Designing a minibinder for a MerR family transcriptional regulator from Bacillales

How does a small protein hold a surface that is greasy in the middle and acidic at the edges? That is the problem this site poses. The target, a MerR family transcriptional regulator from Bacillales (the chain shown may be one domain of it), presents a nonpolar patch of aromatic, leucine and methionine side chains, bordered by aspartates and glutamates. A binder needs nonpolar side chains for the patch and positive charge for the rim, each in its proper place. Every structure here is modelled, and every effect on binding is a prediction from scoring those modelled interfaces; nothing is measured.

Target sequence: MTYTISQVAEKTNLSVYTIRYYDKEGLLPFVDRENGVRVFHDQDIEWIDLICCLKHTGMPIKDIRTFIQYCMDNDAVVDKGLEILIQHKHNVEQQIRDTQRNLETIEYKINHLPQMYKEKFSIHH

Starting binder, 63 residues: DDDDDDSDDDRRRRARRRMMMAIVAVAFNPNAFPRFKEVYREYKDLLSPSVRKAAEKVLKAYQ

Modelled complex:
């Protein structure tokens, strides 16, 4: 089954622009062209869904490209692909801690905000 | 003849990449196994020994 880029965008809930960007960045290694027009297969849609999953975890496009390159080389570099995922896991764990700290900061400001506003807004009412 | 050697190399490189894509996809999502089987059936005669061995490990894991 083959698809146009517009059909792929619909199936993946992406814009056509995003799919073109992924292709330009080297994330779509086997997209075929017929008369200069991109043609997609079922496997390519499944691949794009994988790329979207990685991107949603916050993996930078550069790291996704490097991961794909390592996994496509069947010499002894599969371990390097796994290392990229493990490092990204650690980065996400750090983001969780940072986000928790950010939440605590905002909660503190909210809990003290009415008092600050009462002092300030008593001038206005 | 000699001109076909370059075309055969291109076919083998495409087969390797398509097969490796399928192996990676199954590693992330077991629901990709039906697609993996289709790709393996299409390209198995074009795979290098190392890629064929990797694909066969996936086949055994799901049998």
């Amino acid at each position: 089954m083959t698809y146009t880029i517009s059909q792929v965008a619909e199936k993946t809930n992406l814009s056509v622009y995003t799919i073109r960007y992924y292709d330009k960045e080297g994330l779509l290694p086997f997209v075929d062209r017929e008369n200069g027009v991109r043609v997609f297969h079922d496997q390519d849609i499944e691949w794009i869904d994988l790329i979207c999953c990685l991107k949603h975890t916050g993996m930078p496009i550069k790291d996704i490209r490097t991961f794909i390159q390592y996994c496509m080389d069947n010499d002894a570099v599969v371990d390097k692909g796994l290392e990229i995922l493990i490092q990204h896991k650690h980065n996400v764990e750090q983001q969780i801690r940072d986000t928790q700290r950010n939440l605590e900061t905002i909660e503190y400001k909210i809990n003290h905000l009415p008092q600050m506003y009462k002092e300030k807004f008593s001038i206005h009412h | 003849d000699d001109d076909d050697d370059d075309s055969d190399d291109d076919r083998r490189r495409r087969a390797r990449r398509r097969m490796m894509m399928a192996i990676v996809a199954v590693a992330f999502n077991p629901n990709a196994f039906p697609r993996f089987k289709e790709v393996y059936r299409e390209y198995k005669d074009l795979l290098s020994p190392s890629v064929r061995k990797a694909a066969e490990k996936v086949l055994k894991a799901y049998q």

What does the starting binder offer? Its helix 1 does most of the work. M20, M21, V24 and F28 face the target's nonpolar patch, which includes W47, L50, F67, C71, M72 and L85. R14 pairs with the target's D32, R17 lies against F30, and R18 bonds to F30, Q43 and D44. From helix 2, R35 reaches D42 and E46. This design is the first incumbent, and each variant is compared with the incumbent of its moment.

Determine whether binding rises after swapping R to Y at position 18 and F to Y at position 28, both in helix 1.
Result: No, predicted binding falls by a wide margin, and the incumbent stays. R18's side chain bonds to the target's F30 backbone and Q43 and forms a salt bridge with D44, while F28 sits among L50, F67 and L85. The variant has no reliable modelled placement, so its new contacts are unknown. One likely factor is charge, since tyrosine cannot replace the salt bridge to D44.

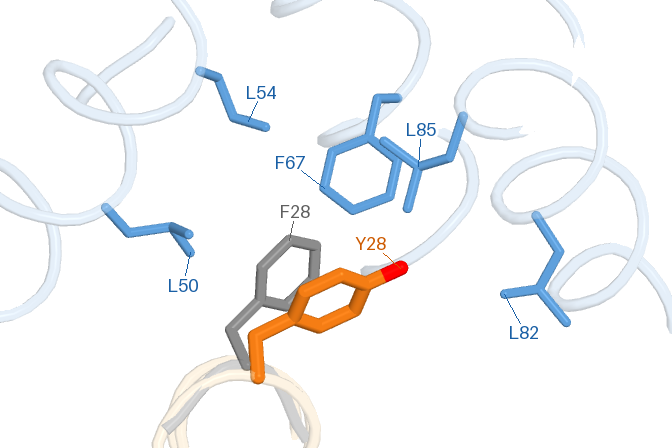
Close-up of F28Y, with the variant laid onto the earlier design's pose: old side chain gray, new one orange, and the target's L50, L54, F67, L82 and L85 blue. These views use one predicted model apiece and draw its polar contacts as dashes; the text counts only contacts that most of the models share.

Should I prioritize F to Q at position 28 with V to T at position 39 when choosing which binders to make?
Result: No, deprioritize it; predicted binding falls sharply and the incumbent holds. F28 fills a nonpolar spot beside the target's L50, F67 and L85, whereas V39 in helix 2 only grazes Q43. The model gives no dependable pose for the pair. Polar glutamine probably suits those nonpolar neighbors poorly, though the two swaps are not separated.

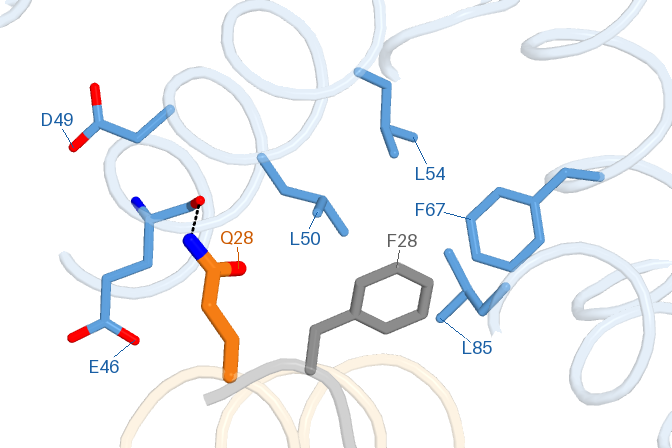
Close-up of F28Q with the target's E46, D49, L50, L54, F67 and L85.

Statement: swapping V to L at position 24 and R to K at position 35 would impair recognition of the target. True?
Result: True, recognition is predicted to be impaired, and the incumbent stays. V24 in helix 1 rests on the target's W47, F67 and C71; R35 in helix 2 pairs with D42 and E46. Leucine is still nonpolar and lysine still positive, so the old contacts don't explain the loss, and the variant's own interface can't be read with confidence.

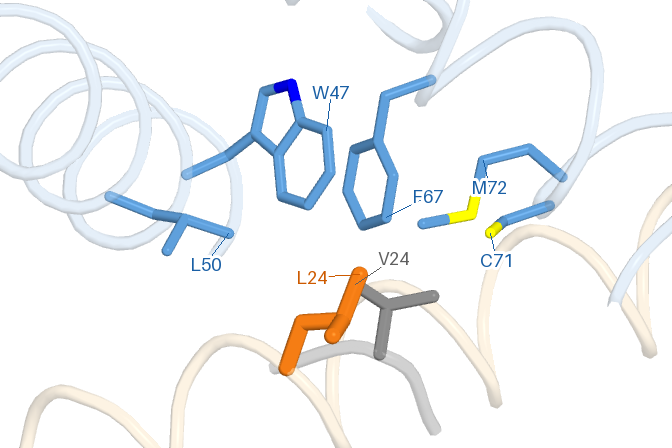
Close-up of V24L with the target's W47, L50, F67, C71 and M72.

How would R to A at position 13 and R to Y at position 18 change the binder's engagement with the target?
Result: They weaken it, by prediction, so the incumbent is kept. R13, in helix 1, has no steady contact with the target, while R18 holds F30, Q43 and D44. That makes the loss of R18's positive charge the likelier cause, but only as an inference: the swaps come together, and the new pose is uncertain.

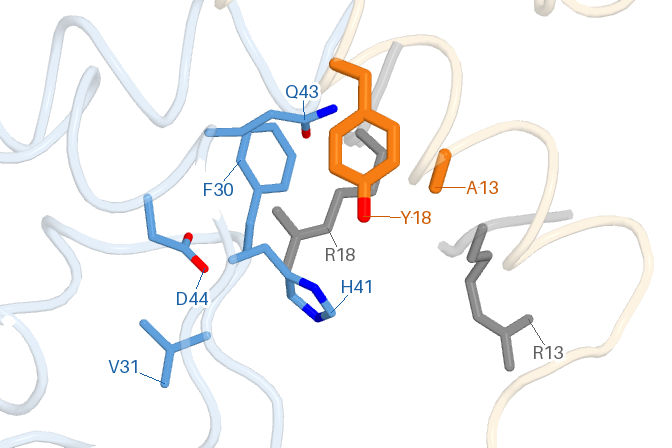
Close-up of R18Y and R13A with the target's F30, V31, H41, Q43 and D44.

Would R to K at position 16 and R to L at position 35 make the binder better?
Result: Probably not; predicted binding looks unchanged, and the incumbent remains. K16 in helix 1 stays at the margin near the target's N74, as R16 does. L35 still lies against D42, Q43 and E46 but gives up both salt bridges. Meanwhile the binder's R18 gains a salt bridge with D32, which may offset some of that lost charge pairing.

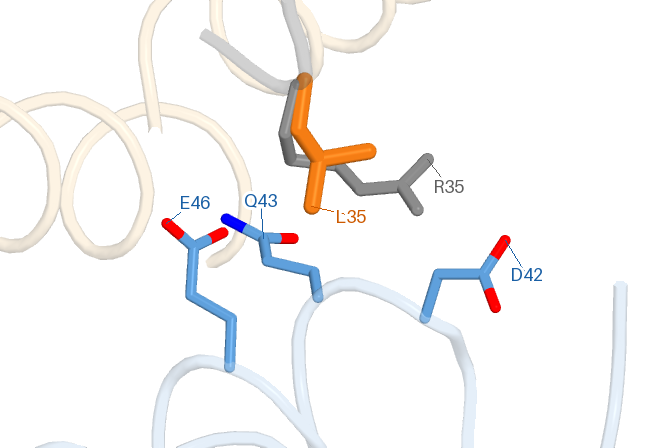
Close-up of R35L with the target's D42, Q43 and E46.

Determine whether binding rises after R to F at position 17 and F to I at position 28.
Result: No, predicted binding stays flat; the incumbent is retained. The binder shifts on the target. F17 now covers P29, F30, W47, I68 and M72, where R17 touches only F30, but I28 keeps just L54 in place of L50, F67 and L85. R18 also loses its salt bridge with D44. New nonpolar contact at one end may be balancing what is lost elsewhere.

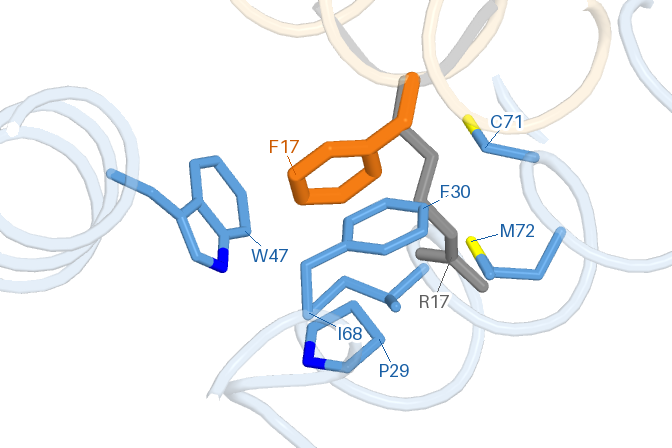
Close-up of R17F, with the old binder laid onto the new pose, and the target's P29, F30, W47, I68, C71 and M72.

Should I prioritize R to Y at position 16 with R to Q at position 18?
Result: No, deprioritize it; binding is predicted to fall, and the incumbent stands. R16 merely brushes the target's N74, whereas R18 is bonded to F30, Q43 and D44. Glutamine can still form hydrogen bonds but has no charge for D44, a plausible reason for the loss. No trustworthy pose shows what either new side chain does.

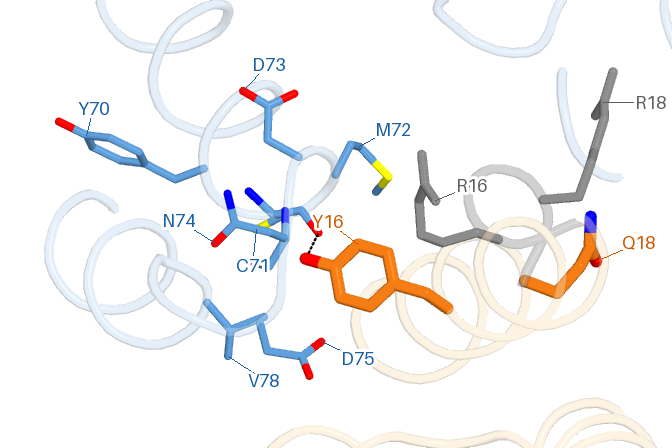
Close-up of R16Y and R18Q with the target's Y70, C71, M72, D73, N74, D75 and V78.

Statement: R to M at position 17 and R to I at position 18 would impair recognition of the target. True?
Result: True, the prediction is impaired recognition, and the incumbent is unchanged. These neighbors in helix 1 meet different surroundings: R17 lies on the target's F30, while R18 also engages Q43 and D44. Isoleucine can supply neither the charge nor the side-chain hydrogen bonds of R18, which probably matters. The model doesn't settle the variant's position, and M17's share is unknown.

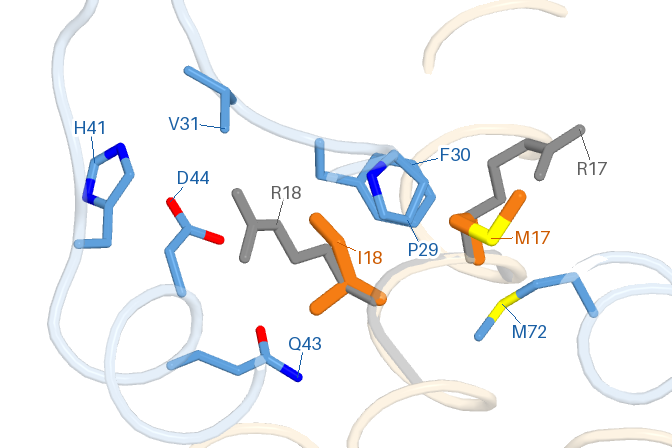
Close-up of R17M and R18I, with the variant laid onto the earlier design's pose, and the target's P29, F30, V31, H41, Q43, D44 and M72.

How would R to Y at position 18 and V to I at position 24 change engagement with the target?
Result: They are predicted to weaken it, leaving the incumbent in place. R18 forms its polar links to F30, Q43 and D44; one helical stretch further along, V24 meets W47, F67 and C71. I24 remains nonpolar, so the uncharged Y18 is the more obvious suspect. That is not proof, because the swaps are paired and the resulting interface is unclear.

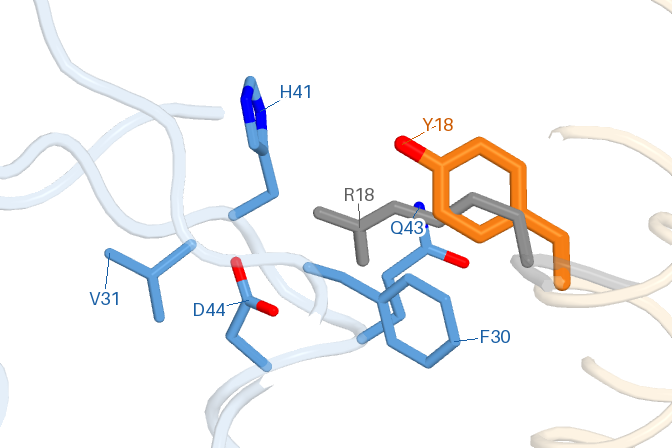
Close-up of R18Y with the target's F30, V31, H41, Q43 and D44.

Would R to P at position 17 and R to K at position 18 make the binder better?
Result: Probably not; predicted binding looks worse, and the incumbent stays. R17 covers part of the target's F30, and R18 binds F30, Q43 and D44. K18 keeps the positive charge, so charge alone can't account for the result. Proline generally fits poorly inside a helix, which may be the trouble here, but no firm pose is available to check.

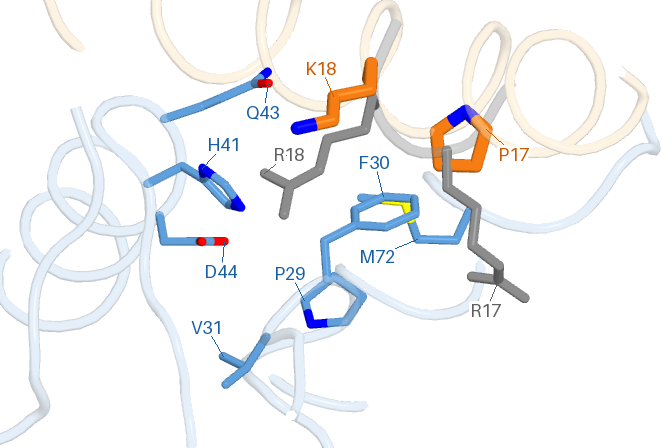
Close-up of R18K and R17P with the target's P29, F30, V31, H41, Q43, D44 and M72.

Determine whether binding rises after R to Y at position 18 and F to W at position 28.
Result: No, it falls by prediction, and the incumbent is kept. R18 brings charge to the target's D44, and F28 nestles against L50, F67 and L85. W28 is still aromatic but bulkier, and Y18 is uncharged. Either change could hurt; without a confident placement, the variant doesn't say which does.

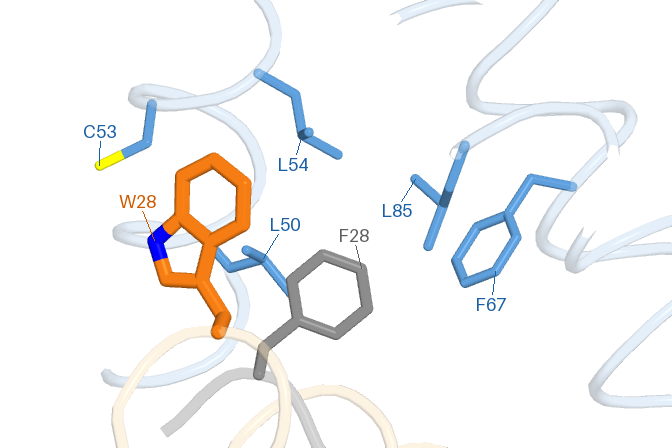
Close-up of F28W with the target's L50, C53, L54, F67 and L85.

Should I prioritize R to K at position 14 with R to A at position 17?
Result: Yes, prioritize it; predicted binding rises, and both swaps carry forward into a new incumbent. K14 keeps the salt bridge with the target's D32 and adds contact with F30. A17 only skims P29, F30 and M72, and the binder's M21 no longer touches F30. R17 had no acidic partner, so removing its charge from this nonpolar spot may cost little. The pair shares the credit.

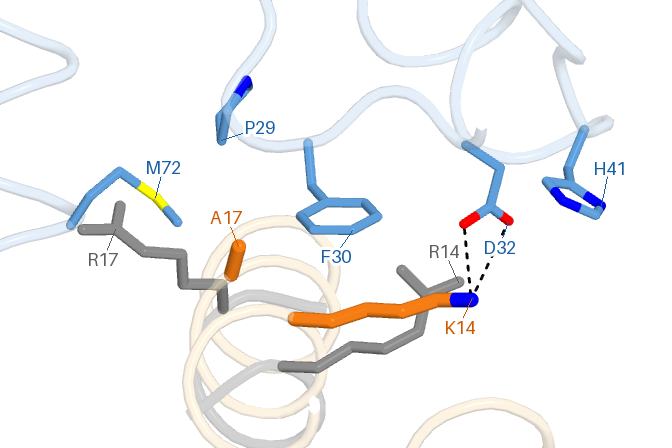
Close-up of R17A and R14K with the target's P29, F30, D32, H41 and M72.

Statement: returning K to R at position 14 while swapping R to I at position 18 would impair recognition of the target. True?
Result: True, recognition is predicted to be badly impaired, and the incumbent with K14 and A17 stays. Both K14 and R14 can pair with the target's D32, but I18 cannot form R18's salt bridge with D44 or its side-chain bonds to F30 and Q43. That lost polarity is the likelier cause, though the variant's interface isn't resolved.

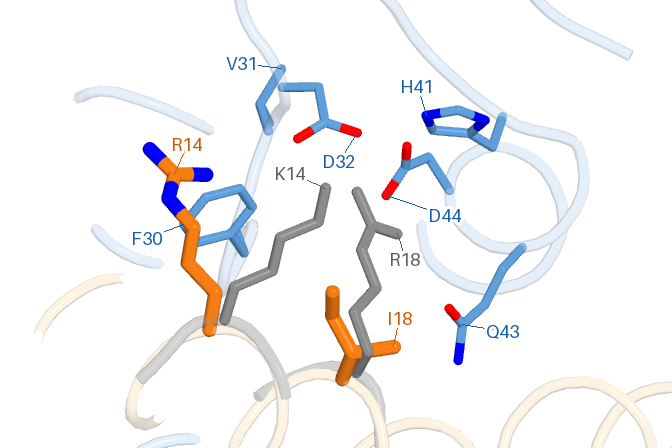
Close-up of R18I and K14R, with the variant laid onto the earlier design's pose, and the target's F30, V31, D32, H41, Q43 and D44.

How would A to M at position 17 and R to K at position 35 change the binder's engagement with the target?
Result: They weaken it greatly, by prediction, and the incumbent is unchanged. A17 sits lightly near the target's P29, F30 and M72, while R35 pairs with D42 and E46. Methionine is nonpolar and lysine keeps the charge, so the known contacts give no clear reason for so large a drop. The new pose is too uncertain to help.

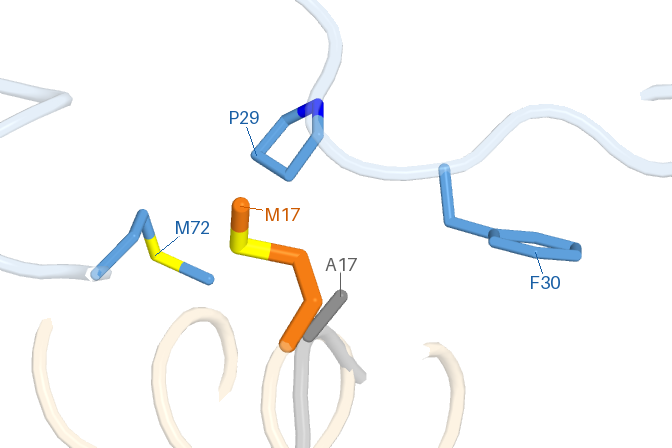
Close-up of A17M, with the variant laid onto the earlier design's pose, and the target's P29, F30 and M72.

Would R to F at position 16 and V to L at position 24 make the binder better?
Result: Probably not; predicted binding looks much worse, and the incumbent holds. In this incumbent R16 bonds to the target's M72 backbone and rests on D73, while V24 covers W47, F67 and C71. Phenylalanine lacks the polar group and charge that suit R16's surroundings, a possible cause. L24's part can't be separated, and the modelled placement is unreliable.

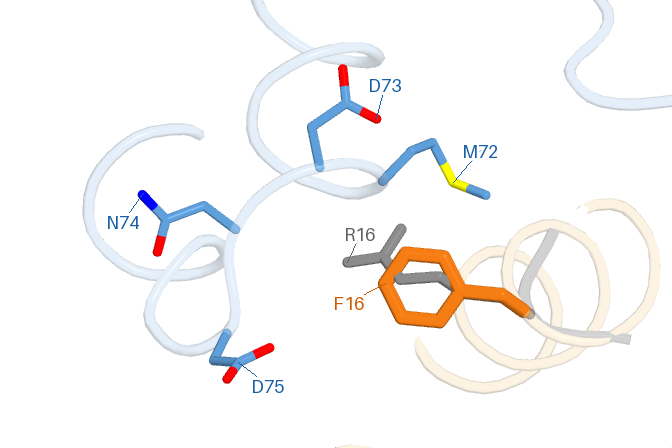
Close-up of R16F, with the variant laid onto the earlier design's pose, and the target's M72, D73, N74 and D75.

Determine whether binding rises after V to I at position 24 and A to L at position 32.
Result: Yes, predicted binding rises by a large margin, and both swaps join the incumbent. I24 still rests on the target's W47 and C71, though no longer on F67. In the loop after helix 1, A32 has no steady partner, while L32 reaches E46. Larger nonpolar side chains may help bury surface, but these modest contact changes don't fully explain so large a gain.

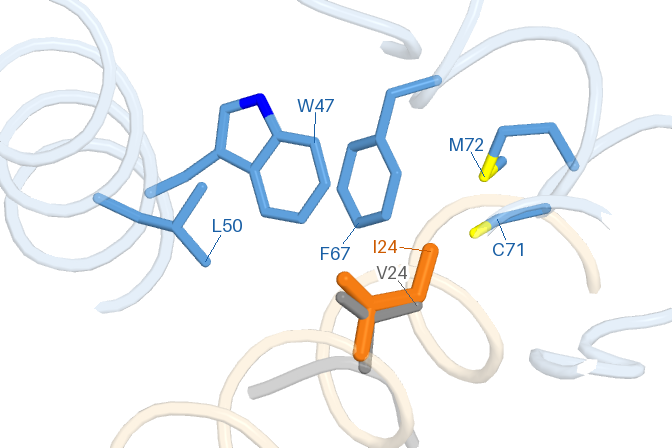
Close-up of V24I with the target's W47, L50, F67, C71 and M72.

Should I prioritize A to I at position 17 with A to L at position 25?
Result: Yes, prioritize it; binding is predicted to rise, and both swaps carry forward. A17 touches only the target's F30, while I17 covers P29, F30 and M72. A25 hardly meets L50, while L25 lies against E46, W47 and L50. Both positions gain nonpolar contact with a largely nonpolar surface, a likely reason for the improvement, shared between them.

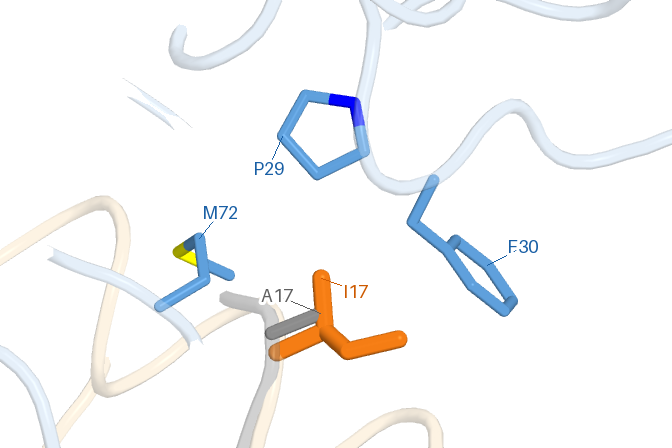
Close-up of A17I with the target's P29, F30 and M72.

Statement: R to Y at position 18 and I to A at position 24 would impair recognition of the target. True?
Result: True, a severe impairment is predicted, and the incumbent remains. R18 now forms salt bridges with both D32 and D44, besides its bonds to F30 and Q43, and I24 covers W47, C71 and M72. Y18 gives up the charge and A24 much of the nonpolar bulk, so both may contribute. The variant's own contacts can't be trusted.

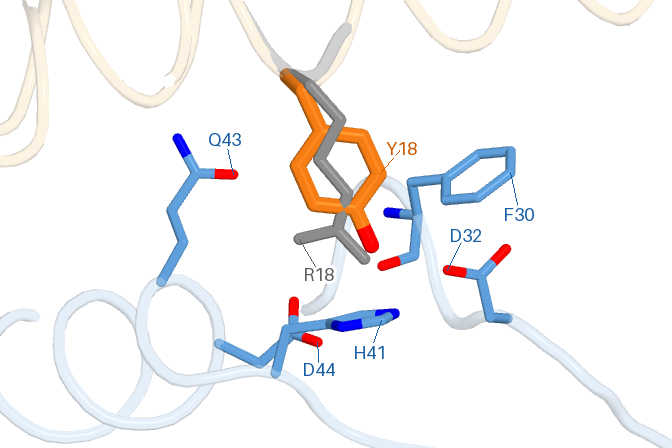
Close-up of R18Y, with the variant laid onto the earlier design's pose, and the target's F30, D32, H41, Q43 and D44.

How would R to W at position 13 and M to Y at position 21 change engagement with the target?
Result: They are predicted to weaken it strongly, so the incumbent stays. R13 just grazes the target's P29 and F30, while M21 is settled against P29, Q43 and W47. Both replacements are bulky aromatics, and crowding is possible, but no dependable pose confirms it or tells the two apart.

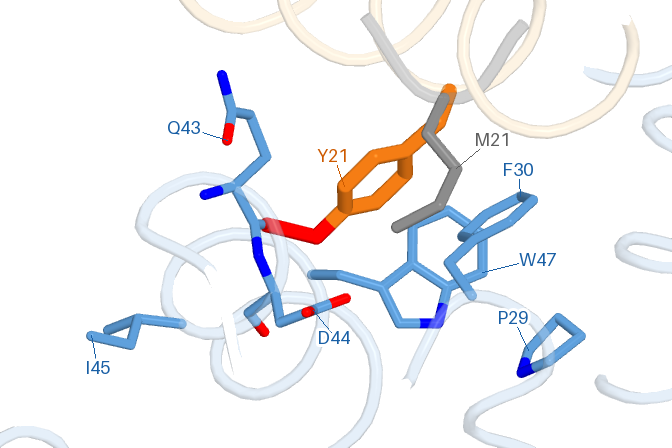
Close-up of M21Y with the target's P29, F30, Q43, D44, I45 and W47.

Which design ends up best? It is the last incumbent, carrying K14, I17, I24, L25 and L32, and it is predicted to bind far better than the starting binder.

Final binder: DDDDDDSDDDRRRKARIRMMMAIILVAFNPNLFPRFKEVYREYKDLLSPSVRKAAEKVLKAYQ

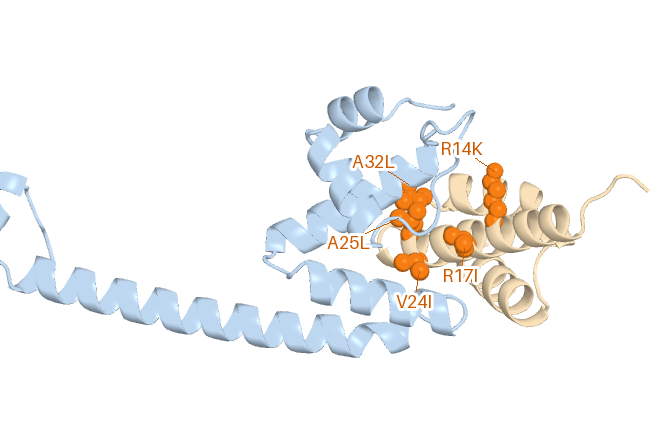
The whole final complex, with the target pale blue, the binder pale orange, and the side chains that differ from the start shown as orange spheres.

What does this target want from a binder? The predictions favor a helix with a nonpolar face and a few well-placed positive charges. Position 18 is the clearest case: every variant that replaces R18 is predicted to lose, including one with lysine, though always alongside another swap. Keep arginine there, facing the target's F30, Q43 and D44. At position 14, a positive side chain suits D32; lysine is in the best design.

At position 17, nonpolar isoleucine suits P29, F30 and M72, but not every nonpolar choice does well: methionine appears only in losing pairs, and phenylalanine in a flat one. Position 24 favors isoleucine against W47, C71 and M72, while leucine and alanine appear only in losing pairs. Leucine at 25 and 32 accompanies gains, with partners sharing the credit.

Keep F28 among L50, F67, V78 and L85, since no replacement tried there improves the prediction; tyrosine, glutamine and tryptophan all sit in losing pairs. M21 also looks worth keeping beside P29 and W47, on the evidence of a single paired variant. R35 is less certain: it pairs with D42 and E46, yet leucine there comes with no predicted change, while lysine appears only in losing pairs.

Avoid removing R18, putting polar groups in place of F28, or placing proline within helix 1. Above all, treat these as predicted preferences, because most swaps were tested in pairs and their separate effects remain open.